Variants of a minibinder against Chlamydia CT_371

The target was the putative outer membrane protein CT_371 from Chlamydia.

Target sequence: MRLCFILFLLLSPLISEASQHIITVKTIHEIASDILYDDANYWLIFDIDDVLFEGAEALSHSAWFERSIQGMRALGTSEQEAWDTLYPDWLSIQRQGSIKQIETAIPLLITKVQNQNKIVFAYSERKVCAQDVTLEQLAKINLSFEKANLPYTSLPSNICFTKGVLFGSEIHKGPGLQRFLDAQPSLPEKVIYIDNEKYNVLRIGEVCKQKNIPYLGIVYTASKYHPPIYLPDIARIQYLYRQKLISNEAAALLSRHRLDK

Starting binder sequence: DELSEAEREEFMKLLKNLLKLYNQAFNEAGLKKLQKELEKIKKFVKRTGKPGAEIFKALAKLLLNDARSKGPAGAKPAAAFQKFIEDIEA

Predicted structure:
Amino acid sequence: MRLCFILFLLLSPLISEASQHIITVKTIHEIASDILYDDANYWLIFDIDDVLFEGAEALSHSAWFERSIQGMRALGTSEQEAWDTLYPDWLSIQRQGSIKQIETAIPLLITKVQNQNKIVFAYSERKVCAQDVTLEQLAKINLSFEKANLPYTSLPSNICFTKGVLFGSEIHKGPGLQRFLDAQPSLPEKVIYIDNEKYNVLRIGEVCKQKNIPYLGIVYTASKYHPPIYLPDIARIQYLYRQKLISNEAAALLSRHRLDK
Amino acid sequence: DELSEAEREEFMKLLKNLLKLYNQAFNEAGLKKLQKELEKIKKFVKRTGKPGAEIFKALAKLLLNDARSKGPAGAKPAAAFQKFIEDIEA
Repeated sequence: MRLCFILFLLLSPLISEASQHIITVKTIHEIASDILYDDANYWLIFDIDDVLFEGAEALSHSAWFERSIQGMRALGTSEQEAWDTLYPDWLSIQRQGSIKQIETAIPLLITKVQNQNKIVFAYSERKVCAQDVTLEQLAKINLSFEKANLPYTSLPSNICFTKGVLFGSEIHKGPGLQRFLDAQPSLPEKVIYIDNEKYNVLRIGEVCKQKNIPYLGIVYTASKYHPPIYLPDIARIQYLYRQKLISNEAAALLSRHRLDK
Repeated sequence: DELSEAEREEFMKLLKNLLKLYNQAFNEAGLKKLQKELEKIKKFVKRTGKPGAEIFKALAKLLLNDARSKGPAGAKPAAAFQKFIEDIEA
């Protein structure tokens, strides 16, 4: 028994485990060279919200949606029920809202990686019903992931891969990418994943670990340095007048004239 | 210098209706409804003065820019807002 155990330990070094690295950056410039000069045939995967762009109005910003879910949960609504309840309003708001690009350097980096013949795509928690608005939002900042020619015909109906955007229809990332990887004829040599939420970076790292894929996870914090991102009084006025989503400036004007009730 | 409580209620109704009618103004029937609402708003602005004029002018500029961003389809709604702004500035 001990001799067989020692023999197993001596054979273990022949089985290499995939690397896992997780870093935190404030700007894409901190990691652009590491991405561009990585010789692996990696997939480069971006989250959308608060990485590529953010809502320009208080009501259209992800902070409003997140805090609204938290408020419903504090009153006893489950996270899933809160998400599903708010989603029609969120979708209507996204269709009306304006976006601001987080960093203009990101489209340049994407183009350079695509020119190296590497796969670049976006992965979103958004539901499949948000496909058209999401693609329109990406087009407004001159982003296209259509060069990511990956199979998608075996996906469940609540998950889709459209023009290089993976829609997971999920509150918590992981399962959508796992299903997408299961549908591929071969796995990538490495995954580089960029998301503003650390728990998503960790979850995608776990998916990659389970499939023995080398992983670089990037917690991208640029959006946290934008002042101020949660404006509940402005969002309330925008919600009151939501027939057409008005700007933060227009809502502030209504507030100054006490036209907010 | 301030709107009365009754004038605030009228303002809110006018604004909500303006935003609704704007969403419908991209055909000829909808455009006519929008123009009629803008005439109601001009009367409100002339009756209430500076506070109403300031707010509706700022909102009309927002909707003018939004209509222009839609290309040729937005040209007639944009012209309606431009005329409204000119009328309340005169």

All structures and effects on binding were computational predictions, and none was measured experimentally.

The first design made the replacements E2A+L19Q in the starting binder. Glu2, in a loop, had formed a salt bridge with target Arg258, and Leu19, in helix 1, had rested against target Tyr241 and Lys244. The pair was expected to reduce affinity greatly, so the start remained the running best. No reliable binding arrangement emerged. Losing either the charge pairing or the nonpolar contact could have been responsible.

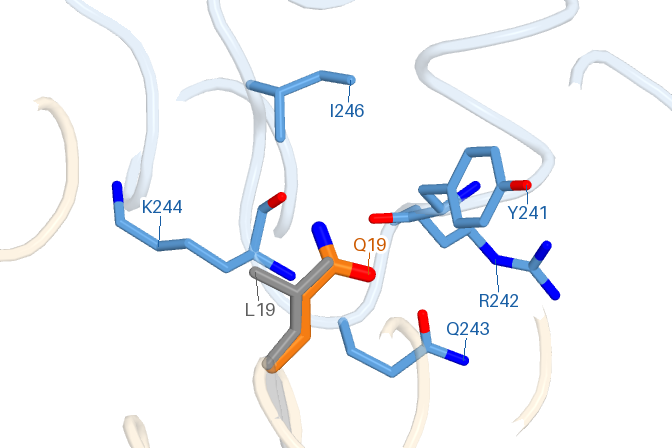
L19Q overlaid on the earlier pose near target Tyr241 and Lys244, with the old side chain gray, the new one orange and target residues blue. Here and below, any dashes link polar atoms that lie close in one sampled model; the text follows the consensus of the predictions, so the two can differ.

Next came K16F+L62D. In helix 1, Lys16 had touched target Leu240, Tyr241 and Gln243, while Leu62 in helix 3 had only grazed target Ser247. This design was expected to enhance affinity greatly and became the running best. Phe16 lay against target Gln243, and Asp62 hydrogen-bonded to Ser247. Elsewhere, binder Leu3 reached target Leu259, binder Pro51 met target His257, and binder Arg8 bonded to the backbone of target Arg258. A carboxylate plausibly suited the serine hydroxyl better than leucine had, though neither replacement was tried alone.

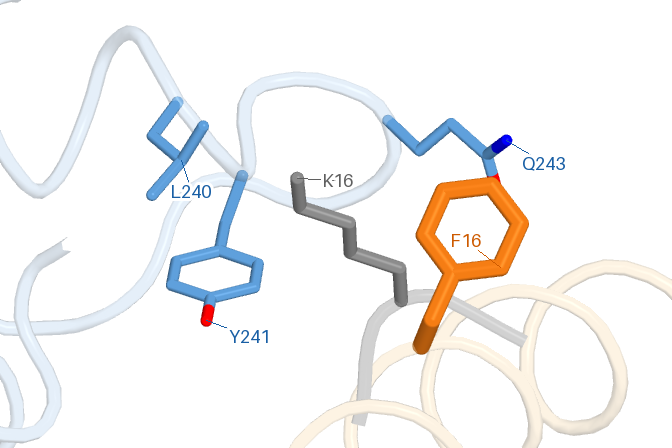
K16F beside target Leu240, Tyr241 and Gln243.

F11A+L15R changed two hydrophobic residues in helix 1. Phe11 had contacted target Leu254 and Leu259, and Leu15 had contacted target Tyr241 and Leu254. The combination was predicted to be very harmful and was dropped. The binder could not be placed with confidence, perhaps because arginine brought a charge into a largely nonpolar patch.

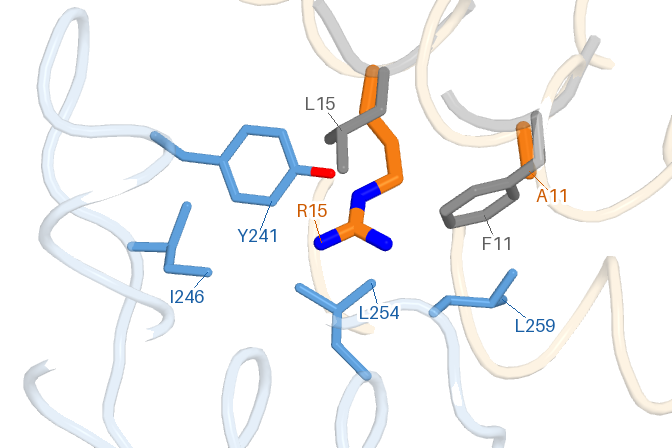
L15R+F11A overlaid on the earlier pose, with target Tyr241, Leu254 and Leu259.

In F11H+P51E+A58G, the same phenylalanine changed along with two helix 3 residues. Pro51 had leaned on target His257, and Ala58 had brushed target Leu253. These replacements were expected to hurt badly, leaving the running best unchanged. There was no dependable complex to inspect. Added polarity or a helix loosened by glycine might have contributed.

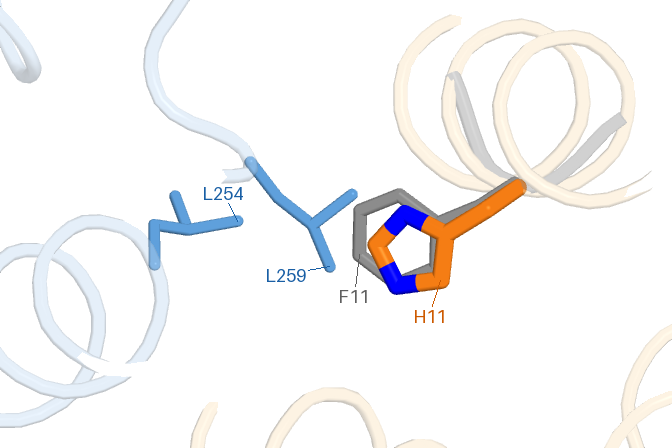
F11H overlaid on the earlier pose near target Leu254 and Leu259.

E2A+R8W+L15T followed. Binder Glu2 by now had no steady partner. Arg8, in helix 1, had bonded to the backbone of target Arg258 and touched target Leu259, while Leu15 had sat against target Tyr241 and Leu254. The design was expected to reduce affinity sharply and was set aside. Its placement was uncertain, but tryptophan may have been too bulky, or threonine too small and polar.

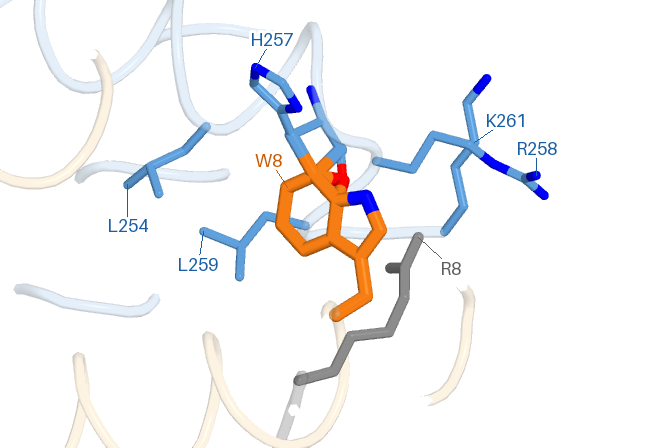
R8W with target His257, Arg258 and Leu259.

The next design was F11V+I55M. Phe11 had covered target Leu254 and Leu259, and Ile55 in helix 3 had nestled against target Leu253, Leu254 and His257. Predicted to be strongly harmful, the pair was not kept. No convincing pose was found. Both new residues were hydrophobic, which suggested that shape mattered too, as when flexible methionine replaces branched isoleucine.

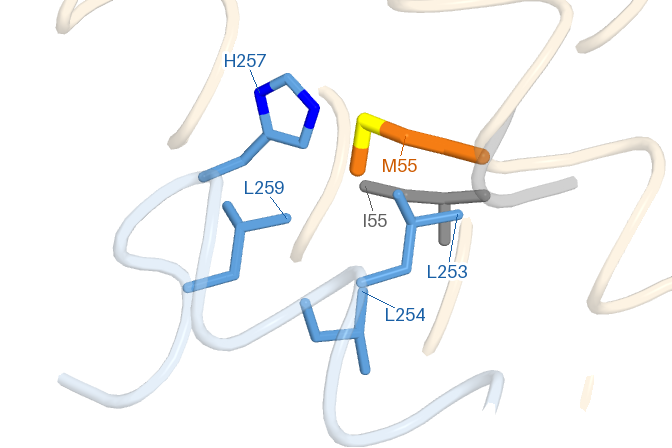
I55M among target Leu253, Leu254, His257 and Leu259.

R8I+L15I put two isoleucines into helix 1. They replaced the arginine bonded to the backbone of target Arg258 and the leucine touching target Tyr241 and Leu254. This design was expected to help, and it became the running best. Ile8 lay along target Arg258 and Leu259, and Ile15 kept the Tyr241 contact. Binder Asp62 added a bond to the backbone of target Ser247, binder Met12 shifted from target Tyr241 to Leu259, and binder Phe16 reached target Leu240. Some other contacts lapsed, so the benefit may have come from the overall repacking.

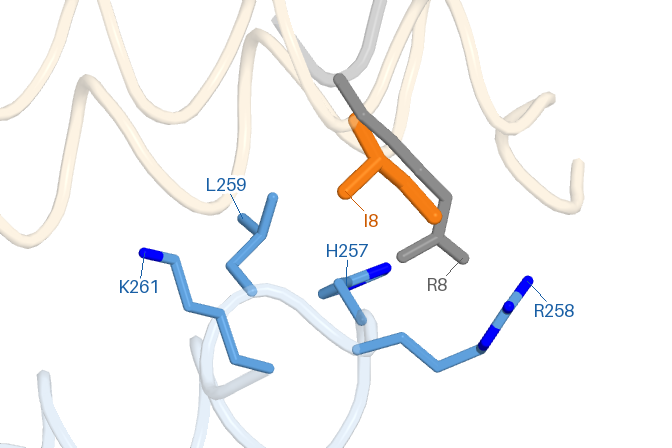
R8I beside target His257, Arg258 and Leu259.

With L3I+E5W+N23L, the replacements fell in the binder's opening loop and helix 1. Leu3 had skimmed target His257, Arg258 and Leu259, Glu5 had lacked a steady contact, and Asn23 had hydrogen-bonded to the backbone of target Gln243. The set was expected to hurt severely and was discarded. The model offered no trustworthy arrangement. One possible cause was that a leucine side chain cannot make asparagine's hydrogen bond.

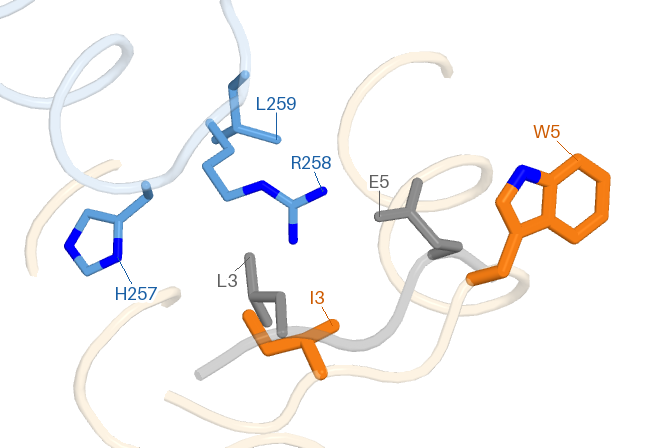
L3I+E5W overlaid on the earlier pose near target His257, Arg258 and Leu259.

F16M+L63R altered binder Phe16, then against target Leu240 and Tyr241, and Leu63 in helix 3, which had touched target Lys244. Together they were expected to reduce affinity substantially, and the running best stood. The binding geometry was unresolved, although an arginine near Lys244 could have introduced charge repulsion.

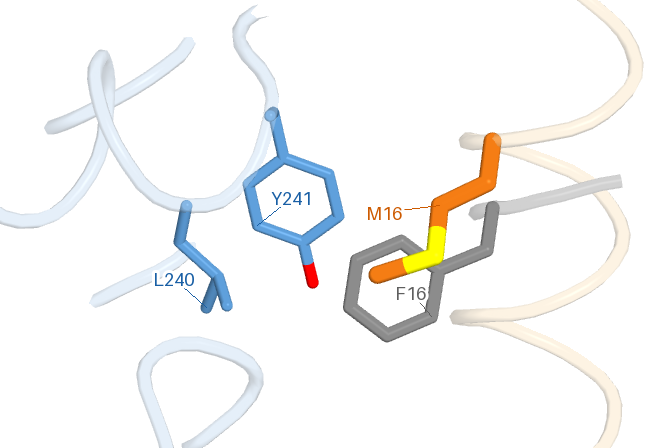
F16M with target Leu240 and Tyr241.

Then came I8K+F11G+F81L. Binder Ile8 had touched target Arg258 and Leu259, Phe11 had retained only target Leu259, and Phe81 in helix 4 had made no lasting target contact. The combination was predicted to be helpful and took over as the running best. Lys8 kept both contacts despite the like charge of Arg258, while neither Gly11 nor Leu81 steadily engaged the target. Binder Leu3, Ile15 and Ala58 gained contacts with target Leu259, Leu254 and Ala250, respectively. Removing the ring at position 11 may have let the helices settle differently, but earlier designs that shrank this residue fared poorly, and the contacts did not fully explain the gain.

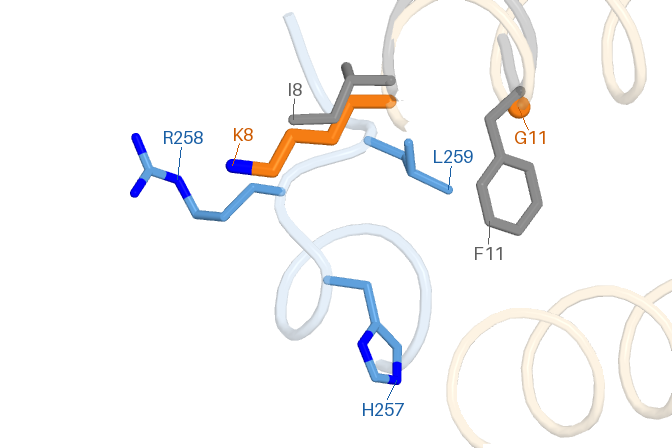
I8K+F11G near target His257, Arg258 and Leu259.

M12E+F16Q+L19Q made helix 1 more polar. Met12 had contacted target Leu259 and Lys261, Phe16 by now only grazed target Gln243, and Leu19 had met target Tyr241, Lys244 and Ile246. The design was predicted to be harmless but offered no clear gain, so the running best stayed. Glu12 still touched target Leu259, though binder Leu3 and Lys8 no longer did. Gln16 rested on target Tyr241 and made a backbone hydrogen bond with Gln243, while Gln19 bonded to the backbone of target Tyr241 and Lys244. These bonds may have offset lost packing. L19Q was thus tolerated here, and the first design's result could not simply be blamed on it.

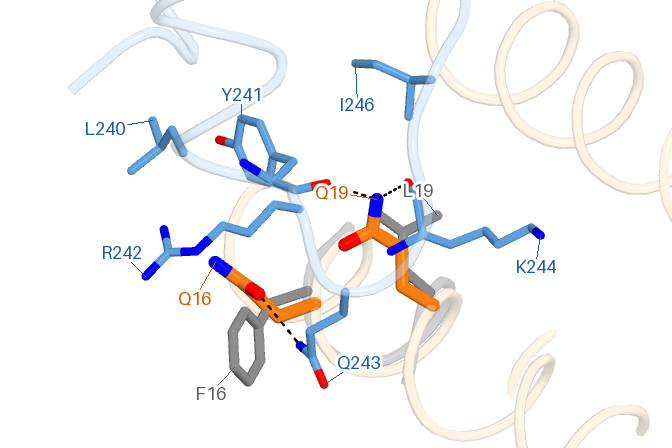
L19Q+F16Q beside target Tyr241, Gln243 and Lys244.

In K8W+K20L+E54Y, the outgoing Lys8 had lain against target Arg258 and Leu259. Lys20 in helix 1 had brushed target Gln243, and Glu54 in helix 3 had hydrogen-bonded to target His257. The replacements were expected to hurt considerably and were not carried forward. Trp8 held only Arg258, Leu20 had no steady partner, and Tyr54 scarcely reached target Leu253 and His257. The lost hydrogen bond and reduced coverage of Leu259 were plausible causes.

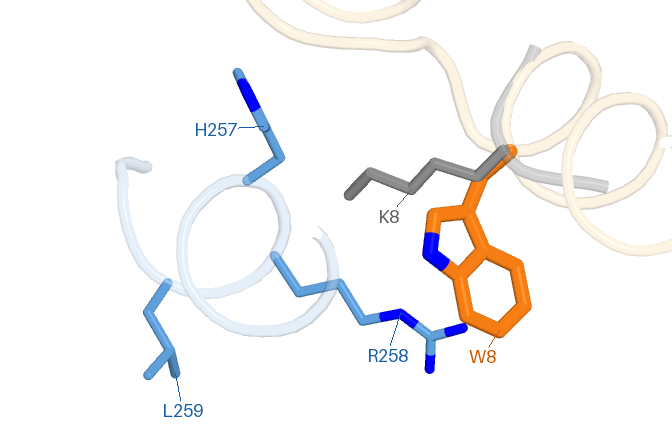
K8W with target His257, Arg258 and Leu259.

K20Q+L59Y+D66S changed Lys20, at the fringe of target Gln243, and two helix 3 residues. Leu59 had contacted target Ile246, and Asp66 had formed a salt bridge with target Lys244. This design was predicted to be highly harmful and was rejected. It yielded no reliable pose. Serine would have given up the charge pairing, and tyrosine might have crowded Ile246.

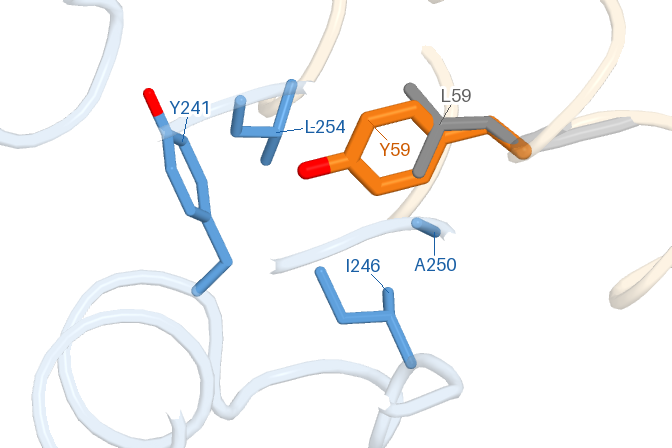
L59Y overlaid on the earlier pose near target Tyr241, Ile246, Ala250 and Leu254.

I15Y+F16L replaced neighbors in helix 1. Ile15 had fitted against target Tyr241 and Leu254, and Phe16 had lightly touched target Gln243. The pair was expected to reduce affinity greatly, so the running best held. The complex could not be modeled confidently. Tyrosine was perhaps too large and polar for a site that had accepted leucine and isoleucine.

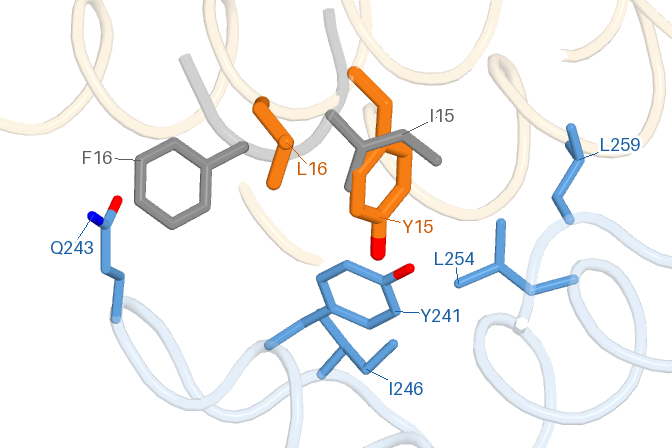
I15Y+F16L among target Tyr241, Gln243 and Leu254.

The best design overall was the one produced by I8K+F11G+F81L. Relative to the start it carried R8K+F11G+L15I+K16F+L62D+F81L, a set expected to enhance affinity greatly, and its interface was modeled with confidence.

Final binder sequence: DELSEAEKEEGMKLIFNLLKLYNQAFNEAGLKKLQKELEKIKKFVKRTGKPGAEIFKALAKDLLNDARSKGPAGAKPAAALQKFIEDIEA

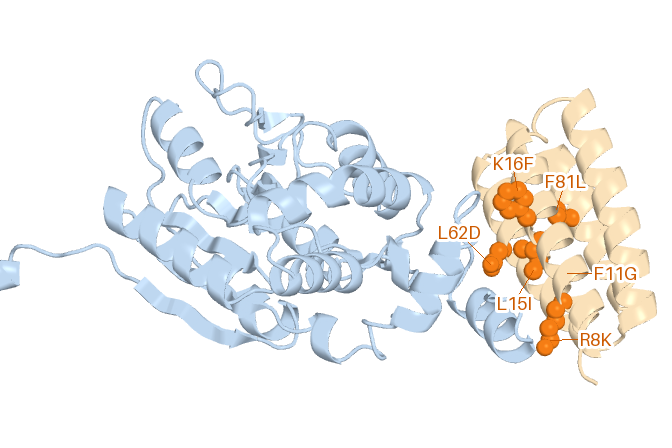
The final complex, with the target pale blue, the binder pale orange and side chains that differ from the start as orange spheres.

The predictions favored a binder that met this target with helices 1 and 3. Medium-sized aliphatic residues formed the center: Ile15 against target Tyr241 and Leu254, Ile55 against target Leu254, His257 and Leu259, and Leu59 against target Ile246. Binder Leu3, Lys8 and Met12 covered target Leu259, while binder Leu19, Tyr22 and Leu63 lined target Lys244. The favored polar partners were Asp62 for target Ser247, Asp66 for target Lys244, Glu54 for target His257 and Asn23 for the backbone of target Gln243. Binder position 11 needed no large side chain in the final setting, and positions 12, 16 and 19 jointly tolerated polar residues.

The predictions disfavored designs with tryptophan at binder position 8, charged, polar or aromatic residues at 15, methionine at 55, tyrosine at 59 or arginine at 63, as well as those that lost the polar bonds at 23, 54 or 66. Because every replacement came with others, each of these preferences remained an inference.